Q: How can a binder cover a helical surface where leucines, isoleucine and tyrosine sit among lysines and glutamates, burying the greasy groups without stranding the charges? That is the problem for this 79-residue minibinder against an HTH-like domain-containing protein from Pasteurellaceae.

Target: MDNELFKEMKEAIDIASQKHSKKTEVHYQILKNAQKLEGISSEDFCKRLGLSKGYNIEFKNMMRLAKRIENQL

Starting binder: MTREEFRSQFAARLRYYKRNGLAGRSRRALAAAFELFVSVPEPGESPELARFRRKAKRLFERERARGDLARFMAEVLDA

Modelled complex:
């Protein structure tokens, strides 16, 4: 597990939270890092970033989008 | 356009997605994040990330050109 990745993601999310754009930033961070997040559970993702369990669905949705992107020609 | 400049248009884009049938704040946030990702390359992105972003951009633009972006986002979330 890349602790530096999660540190960087958490920093970006915390900044976005101060600007009232937390939800969008969480989605962006998952999409940007999807290849490195493969195999990580939504629960572990939320735990590592201090996110409420409501973000489990956001993680699952964005990883599904990432799969659709990888399947593009 | 910079990532911060894109974020300044965020409220307008969320209103657009709401008018175009994306119910729920999470779905609209997903759509906005997808648009940000395809619109603004990461500084120093790896070749692997660049390929992934280019694939993402092709998908996003295809669905936008069809006028179907809101429907496509709903399909991603319903799968």
């Amino acid at each position: 597990m890349d602790n530096e990745l999660f540190k960087e993601m958490k920093e970006a999310i915390d900044i976005a939270s101060q600007k009232h754009s937390k939800k969008t930033e969480v989605h962006y961070q998952i999409l940007k890092n999807a290849q490195k997040l493969e195999g990580i559970s939504s629960e572990d993702f939320c735990k590592r970033l201090g996110l409420s369990k409501g973000y489990n669905i956001e993680f699952k949705n964005m990883m599904r989008l990432a799969k659709r992107i990888e399947n593009q020609l | 356009m910079t990532r911060e400049e894109f974020r300044s248009q965020f409220a307008a884009r969320l209103r657009y997605y709401k008018r175009n049938g994306l119910a729920g704040r999470s779905r609209r946030a997903l759509a906005a994040a997808f648009e940000l990702f395809v619109s603004v390359p990461e500084p120093g992105e790896s070749p692997e990330l660049a390929r992934f972003r280019r694939k993402a951009k092709r998908l996003f633009e295809r669905e936008r050109a069809r006028g179907d972006l809101a429907r496509f986002m709903a399909e991603v979330l319903d799968a």

A: It takes side chains that match both shape and polarity. All structures and binding effects here come from computation, not measurement. Each variant mutates the binder and is compared with the parent sequence, the best design so far.

Q: What does A29S+F72L do?

A: A29 in helix 2 touches target K23, T24 and H27, and F72 in helix 4 touches L65. The variant scores level with the parent sequence and is not kept. S29 hydrogen-bonds to target T24 but leaves H27, while L72 moves to R68, so gains and losses may cancel.

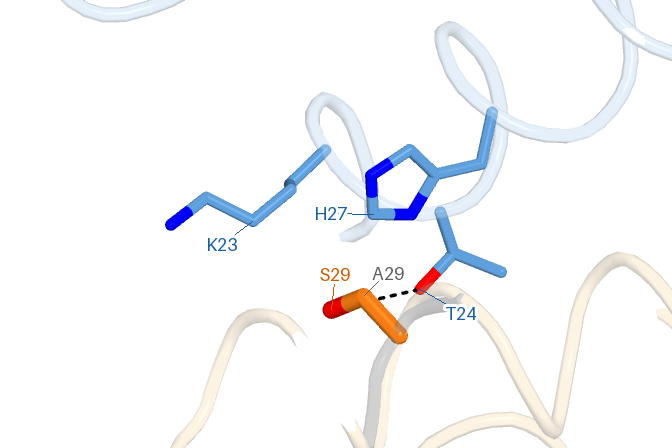
A29S beside target K23, T24 and H27, with the old side chain gray, the new one orange and target residues blue. Throughout, dashed lines are the polar contacts of just the one model drawn; some don't hold up in repeat predictions, and the text doesn't count them.

Q: And K18E+L36A+K55R?

A: K18 in helix 1 has no lasting contact, L36 in helix 2 rests on target Y28, and K55 in helix 3 meets Q72 and the E70 backbone. Predicted binding is far worse. The binder shifts, and none of the new residues holds a contact. No single mutation can be blamed.

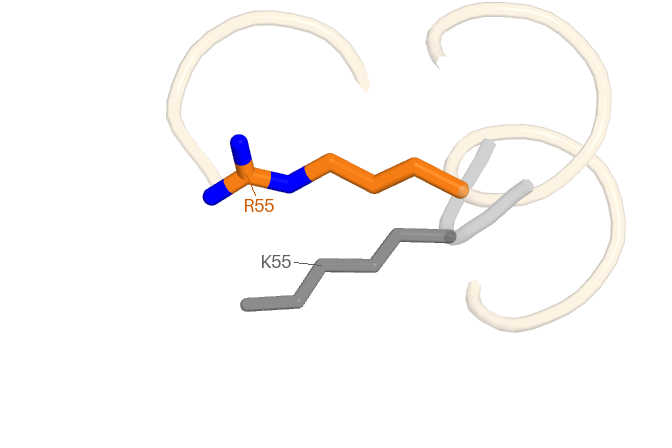
K55R, with the parent overlaid on the variant's pose and no target residue near enough to draw.

Q: What about R25D+F37V?

A: In helix 2, R25 touches target K23, and F37 spans Y28, L31 and K32. This pair scores far below the parent sequence. The binder cannot be placed reliably; valine may be too small to replace the ring, though R25D could also matter.

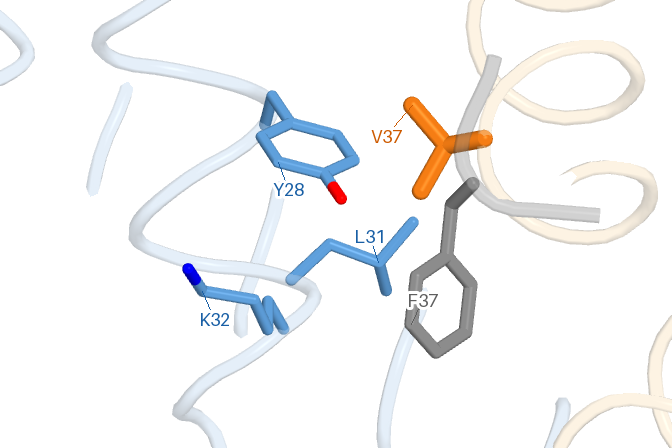
F37V overlaid on the parent's pose, with target Y28, L31 and K32.

Q: How does F34L fare?

A: F34 in helix 2 lies against target L65. The variant is predicted to bind better and becomes the parent sequence. L34 contacts target L31 instead, and other contacts rearrange, suggesting that the smaller side chain lets the helices settle more comfortably.

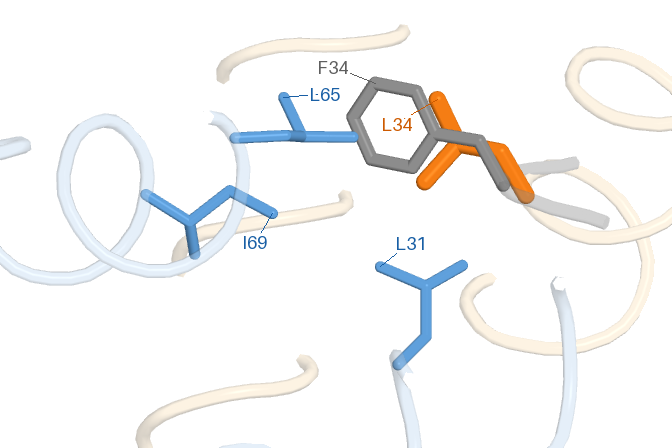
F34L with target L31, L65 and I69.

Q: What happens with A29S+L30M?

A: A29 now touches target K23 and T24, and its neighbor L30 touches H27 and M62. The pair scores above the parent sequence, and both mutations carry forward. S29 hydrogen-bonds to target T24 and H27, while M30 extends its reach to N61 and L65. Flexible methionine and a small hydroxyl plausibly suit this partly polar patch, but their effects are not separated.

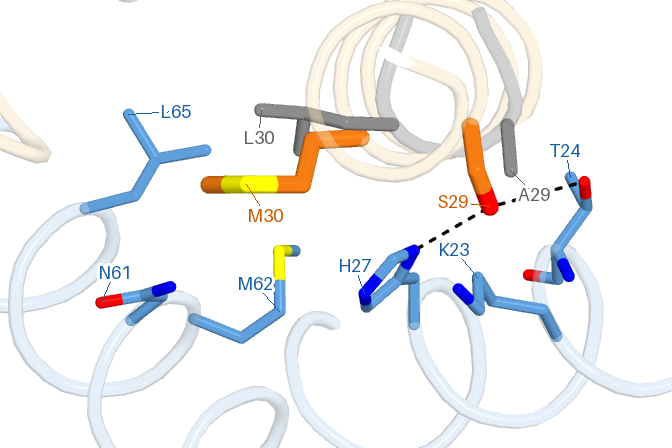
A29S+L30M with target K23, T24, H27, N61, M62 and L65.

Q: And L36E+F37L?

A: Both old residues contact target Y28, with F37 also covering L31 and K32. The variant is predicted to bind far worse. No dependable pose emerges, perhaps because adding a charge and removing a ring spoils the cover over Y28.

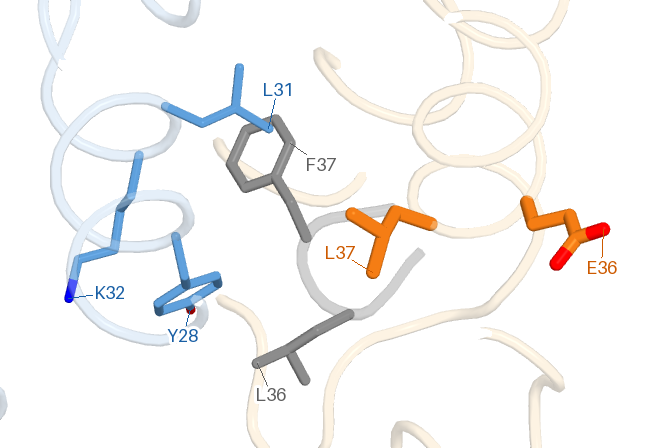
L36E+F37L overlaid on the parent's pose, with target Y28, L31 and K32.

Q: What comes of K55R+R58E+L77M?

A: In helix 3, K55 and R58 hydrogen-bond to the backbones of target E70 and L73, respectively; L77 in helix 4 meets N61 and R64. The trio scores above the parent sequence and replaces it. R55 hydrogen-bonds to target Q72, E58 only grazes it, and M77 retains N61. A closer hold on Q72 may help, but the credit belongs to the set.

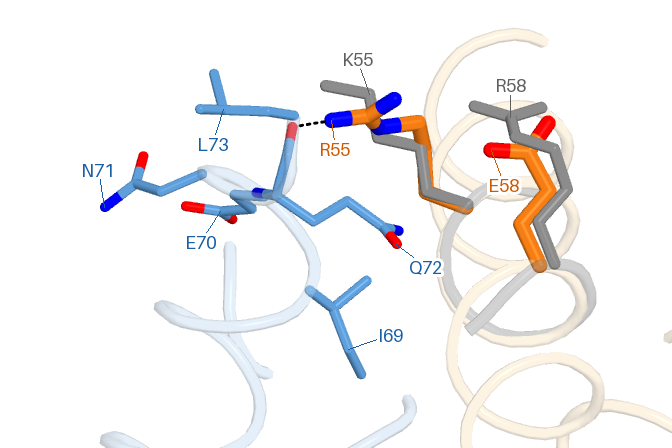
K55R+R58E with target I69, E70, N71, Q72 and L73.

Q: What about F52Y+A79W?

A: F52 in helix 3 sits among target L31, A66, I69 and E70, while terminal A79 brushes R64 and R68. Predicted binding is worse. Y52 hydrogen-bonds to the target's L31 backbone but loses A66, and W79 reaches I57 and K60. The hydroxyl may disturb a greasy fit, or the tryptophan may be responsible.

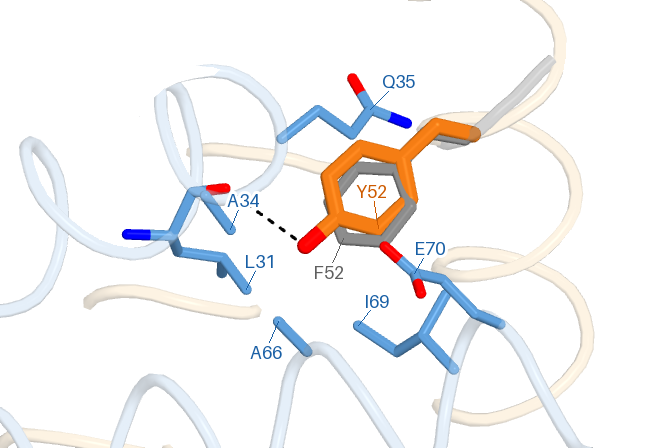
F52Y with target L31, A34, Q35, A66, I69 and E70.

Q: And L36M alone?

A: L36 leans on target Y28. The variant scores about the same, so leucine stays. M36 keeps that contact, suggesting either hydrophobic chain can serve.

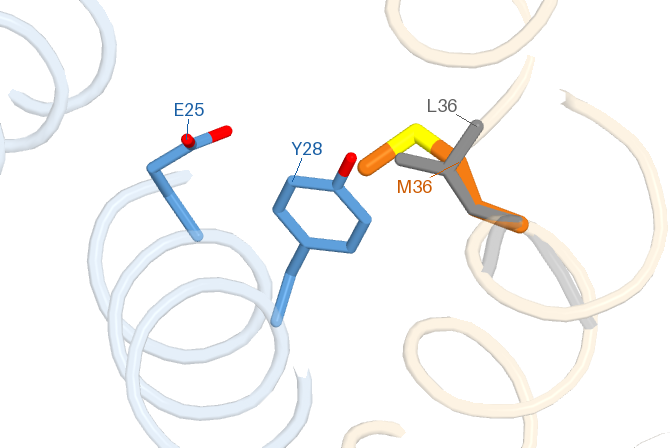
L36M with target E25 and Y28.

Q: What does R7E do?

A: R7 in helix 1 forms a salt bridge with target E25. Predicted binding is essentially unchanged, and arginine stays. E7 pairs with target K19 while binder R3 takes over E25, which probably offsets the charge reversal.

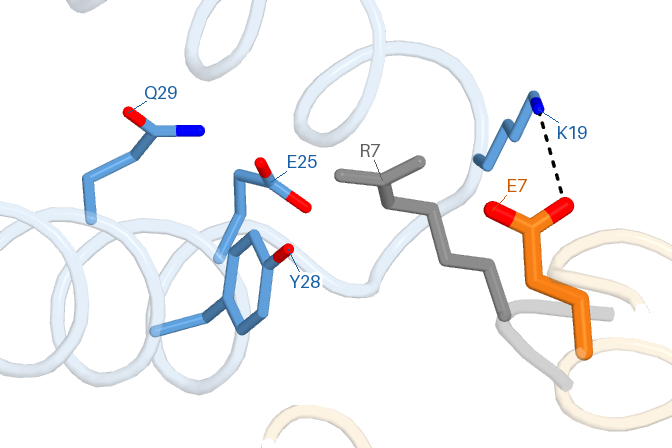
R7E with target K19, E25, Y28 and Q29.

Q: How about M30I+R55E+R62K?

A: M30 contacts target H27, N61, M62 and L65, while R55 and R62 in helix 3 hydrogen-bond to Q72. The result scores far below the parent sequence. Its placement is uncertain, so contacts cannot explain the drop, though all three replacements have shorter reach.

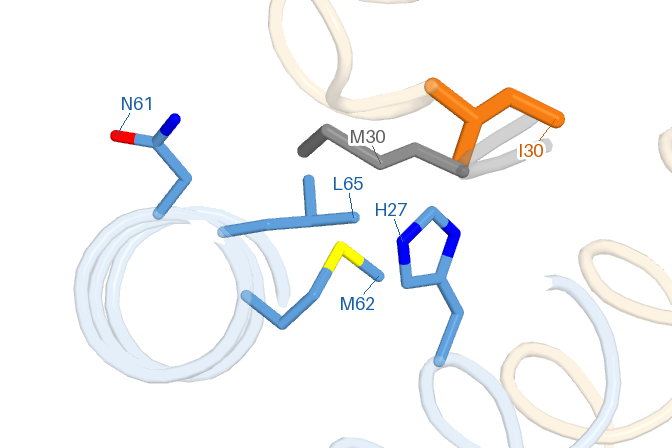
M30I with target H27, N61, M62 and L65.

Q: And F10I+L49E+F52R?

A: F10 in helix 1 touches target S21 and T24, L49 in helix 3 skims K32, and F52 covers the patch around A66. This variant is predicted to bind worse. I10 keeps only target T24, E49 has no stable partner, and R52 hydrogen-bonds to Q35 and the L31 backbone. Those bonds may not repay the lost nonpolar packing.

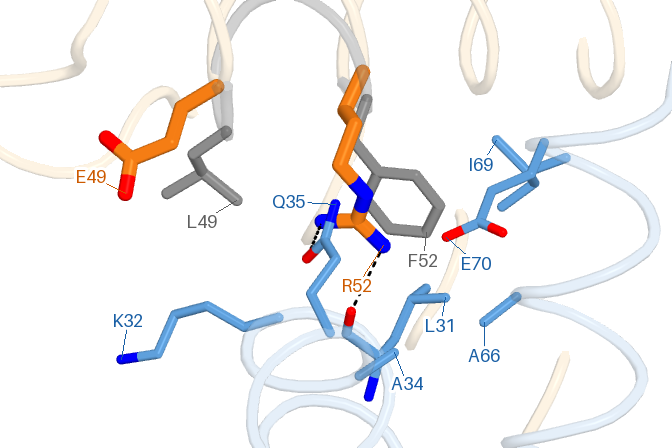
L49E+F52R with target L31, K32, Q35, A66, I69 and E70.

Q: What happens with A33L+R55S+V76L?

A: A33 in helix 2 nestles against target H27 and Y28, R55 holds Q72, and V76 in helix 4 meets R64, L65 and R68. Predicted binding is far worse. The binder sits differently, with all three positions disengaged. Crowding by either leucine or loss of the arginine could be the cause.

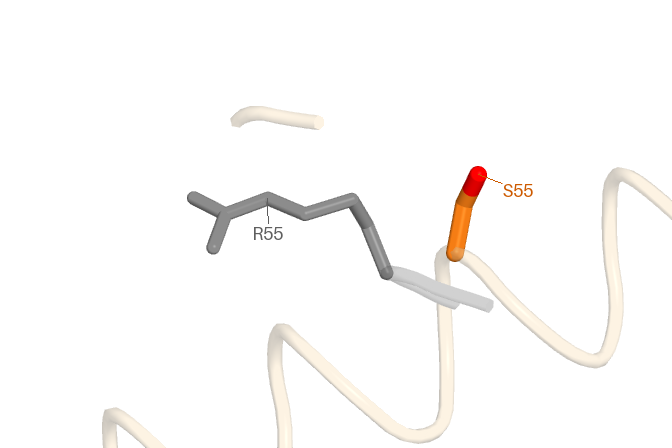
R55S, with the parent overlaid on the variant's pose and no target residue near enough to draw.

Q: What about L36A+E75K?

A: L36 contacts target Y28, and E75 in helix 4 just reaches R68. The pair scores below the parent sequence. Both contacts persist, but binder V76 loses target R68. Alanine may cover Y28 less fully, and lysine may repel R68.

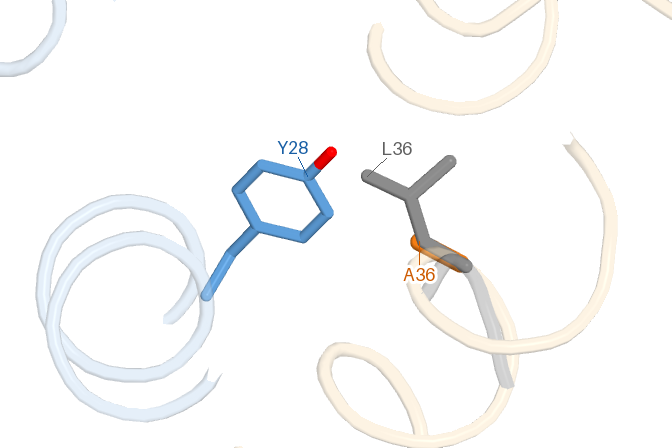
L36A with target Y28.

Q: And S29V+M30R?

A: S29 hydrogen-bonds to target T24 and H27, and M30 stretches from H27 to L65. The variant is predicted to bind far worse. It has no trustworthy pose; plausibly, valine forfeits the hydroxyl's bonds while arginine brings charge onto a partly greasy surface.

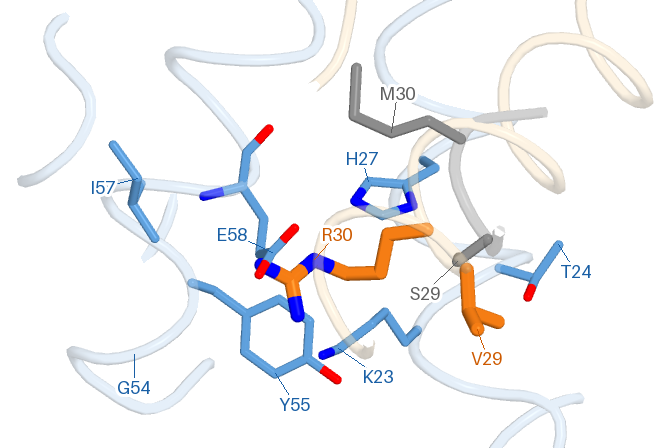
S29V+M30R overlaid on the parent's pose, with target residues including K23, T24, H27 and E58.

Q: How does F10N+G24E fare?

A: F10 rests on target S21 and T24, while G24, in a loop, has no regular partner. The variant scores on a par with the parent sequence and is not adopted. Neither new residue engages the target, so the ring appears dispensable, although a new contact between binder M73 and target L65 may compensate.

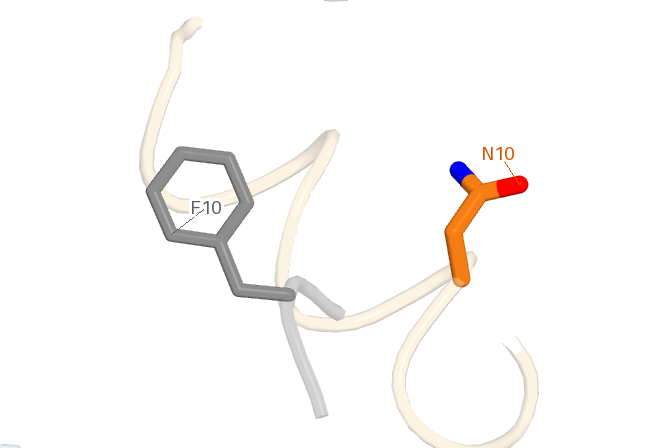
F10N, with the parent overlaid on the variant's pose and no target residue near enough to draw.

Q: What about R7N+F72W?

A: R7 pairs with target E25, and F72 now touches L65 and R68. This pair scores below the parent sequence. N7 disengages, W72 keeps only target L65, and binder S29 loses hydrogen bonds. Binder R3 again takes over target E25, so the bulkier ring is the likelier cause, though it is not isolated.

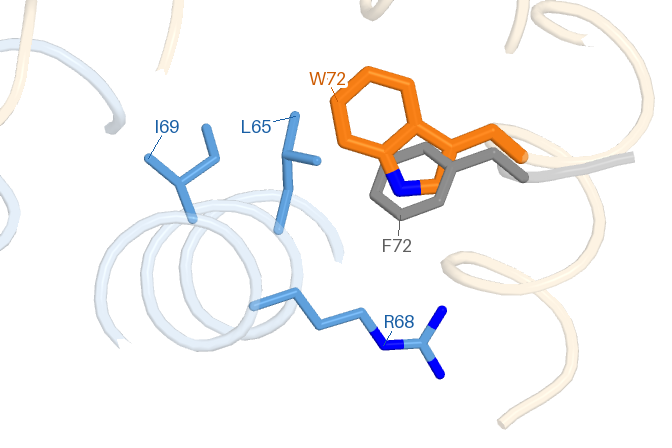
F72W with target L65, R68 and I69.

Q: Which design is best overall?

A: The one carrying A29S+L30M+F34L+K55R+R58E+L77M. It is predicted to bind far better than the start, with a confidently modelled interface.

Its sequence: MTREEFRSQFAARLRYYKRNGLAGRSRRSMAAALELFVSVPEPGESPELARFRRRAKELFERERARGDLARFMAEVMDA

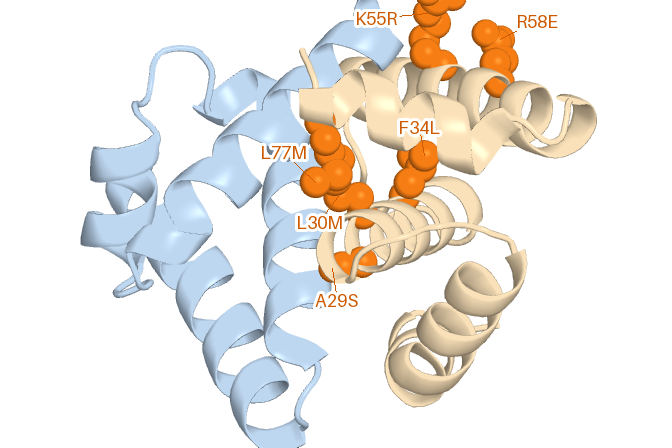
The final complex, with the target pale blue, the binder pale orange and side chains that differ from the start as orange spheres.

Q: So what does this target want from a binder?

A: On binder helix 2, the predictions favor a small hydrogen-bonding S29 for target T24 and H27, a long, flexible M30 for M62 and L65, and leucine over phenylalanine at 34. Around target Y28, they favor a small A33, leucine or methionine at 36, and an aromatic F37. On helix 3, F52 covers the target's L31, A66 and I69, while the long donors R55 and R62 reach Q72. Helix 4 adds nonpolar F72, V76 and M77. Binder positions 7 and 10 look more forgiving.

The predictions disfavor combinations that shrink binder position 37, cut 36 to alanine, enlarge 33, 72 or 76, or put charge at 30, 36 or 52. Those warnings come from grouped mutations, so each is less certain alone.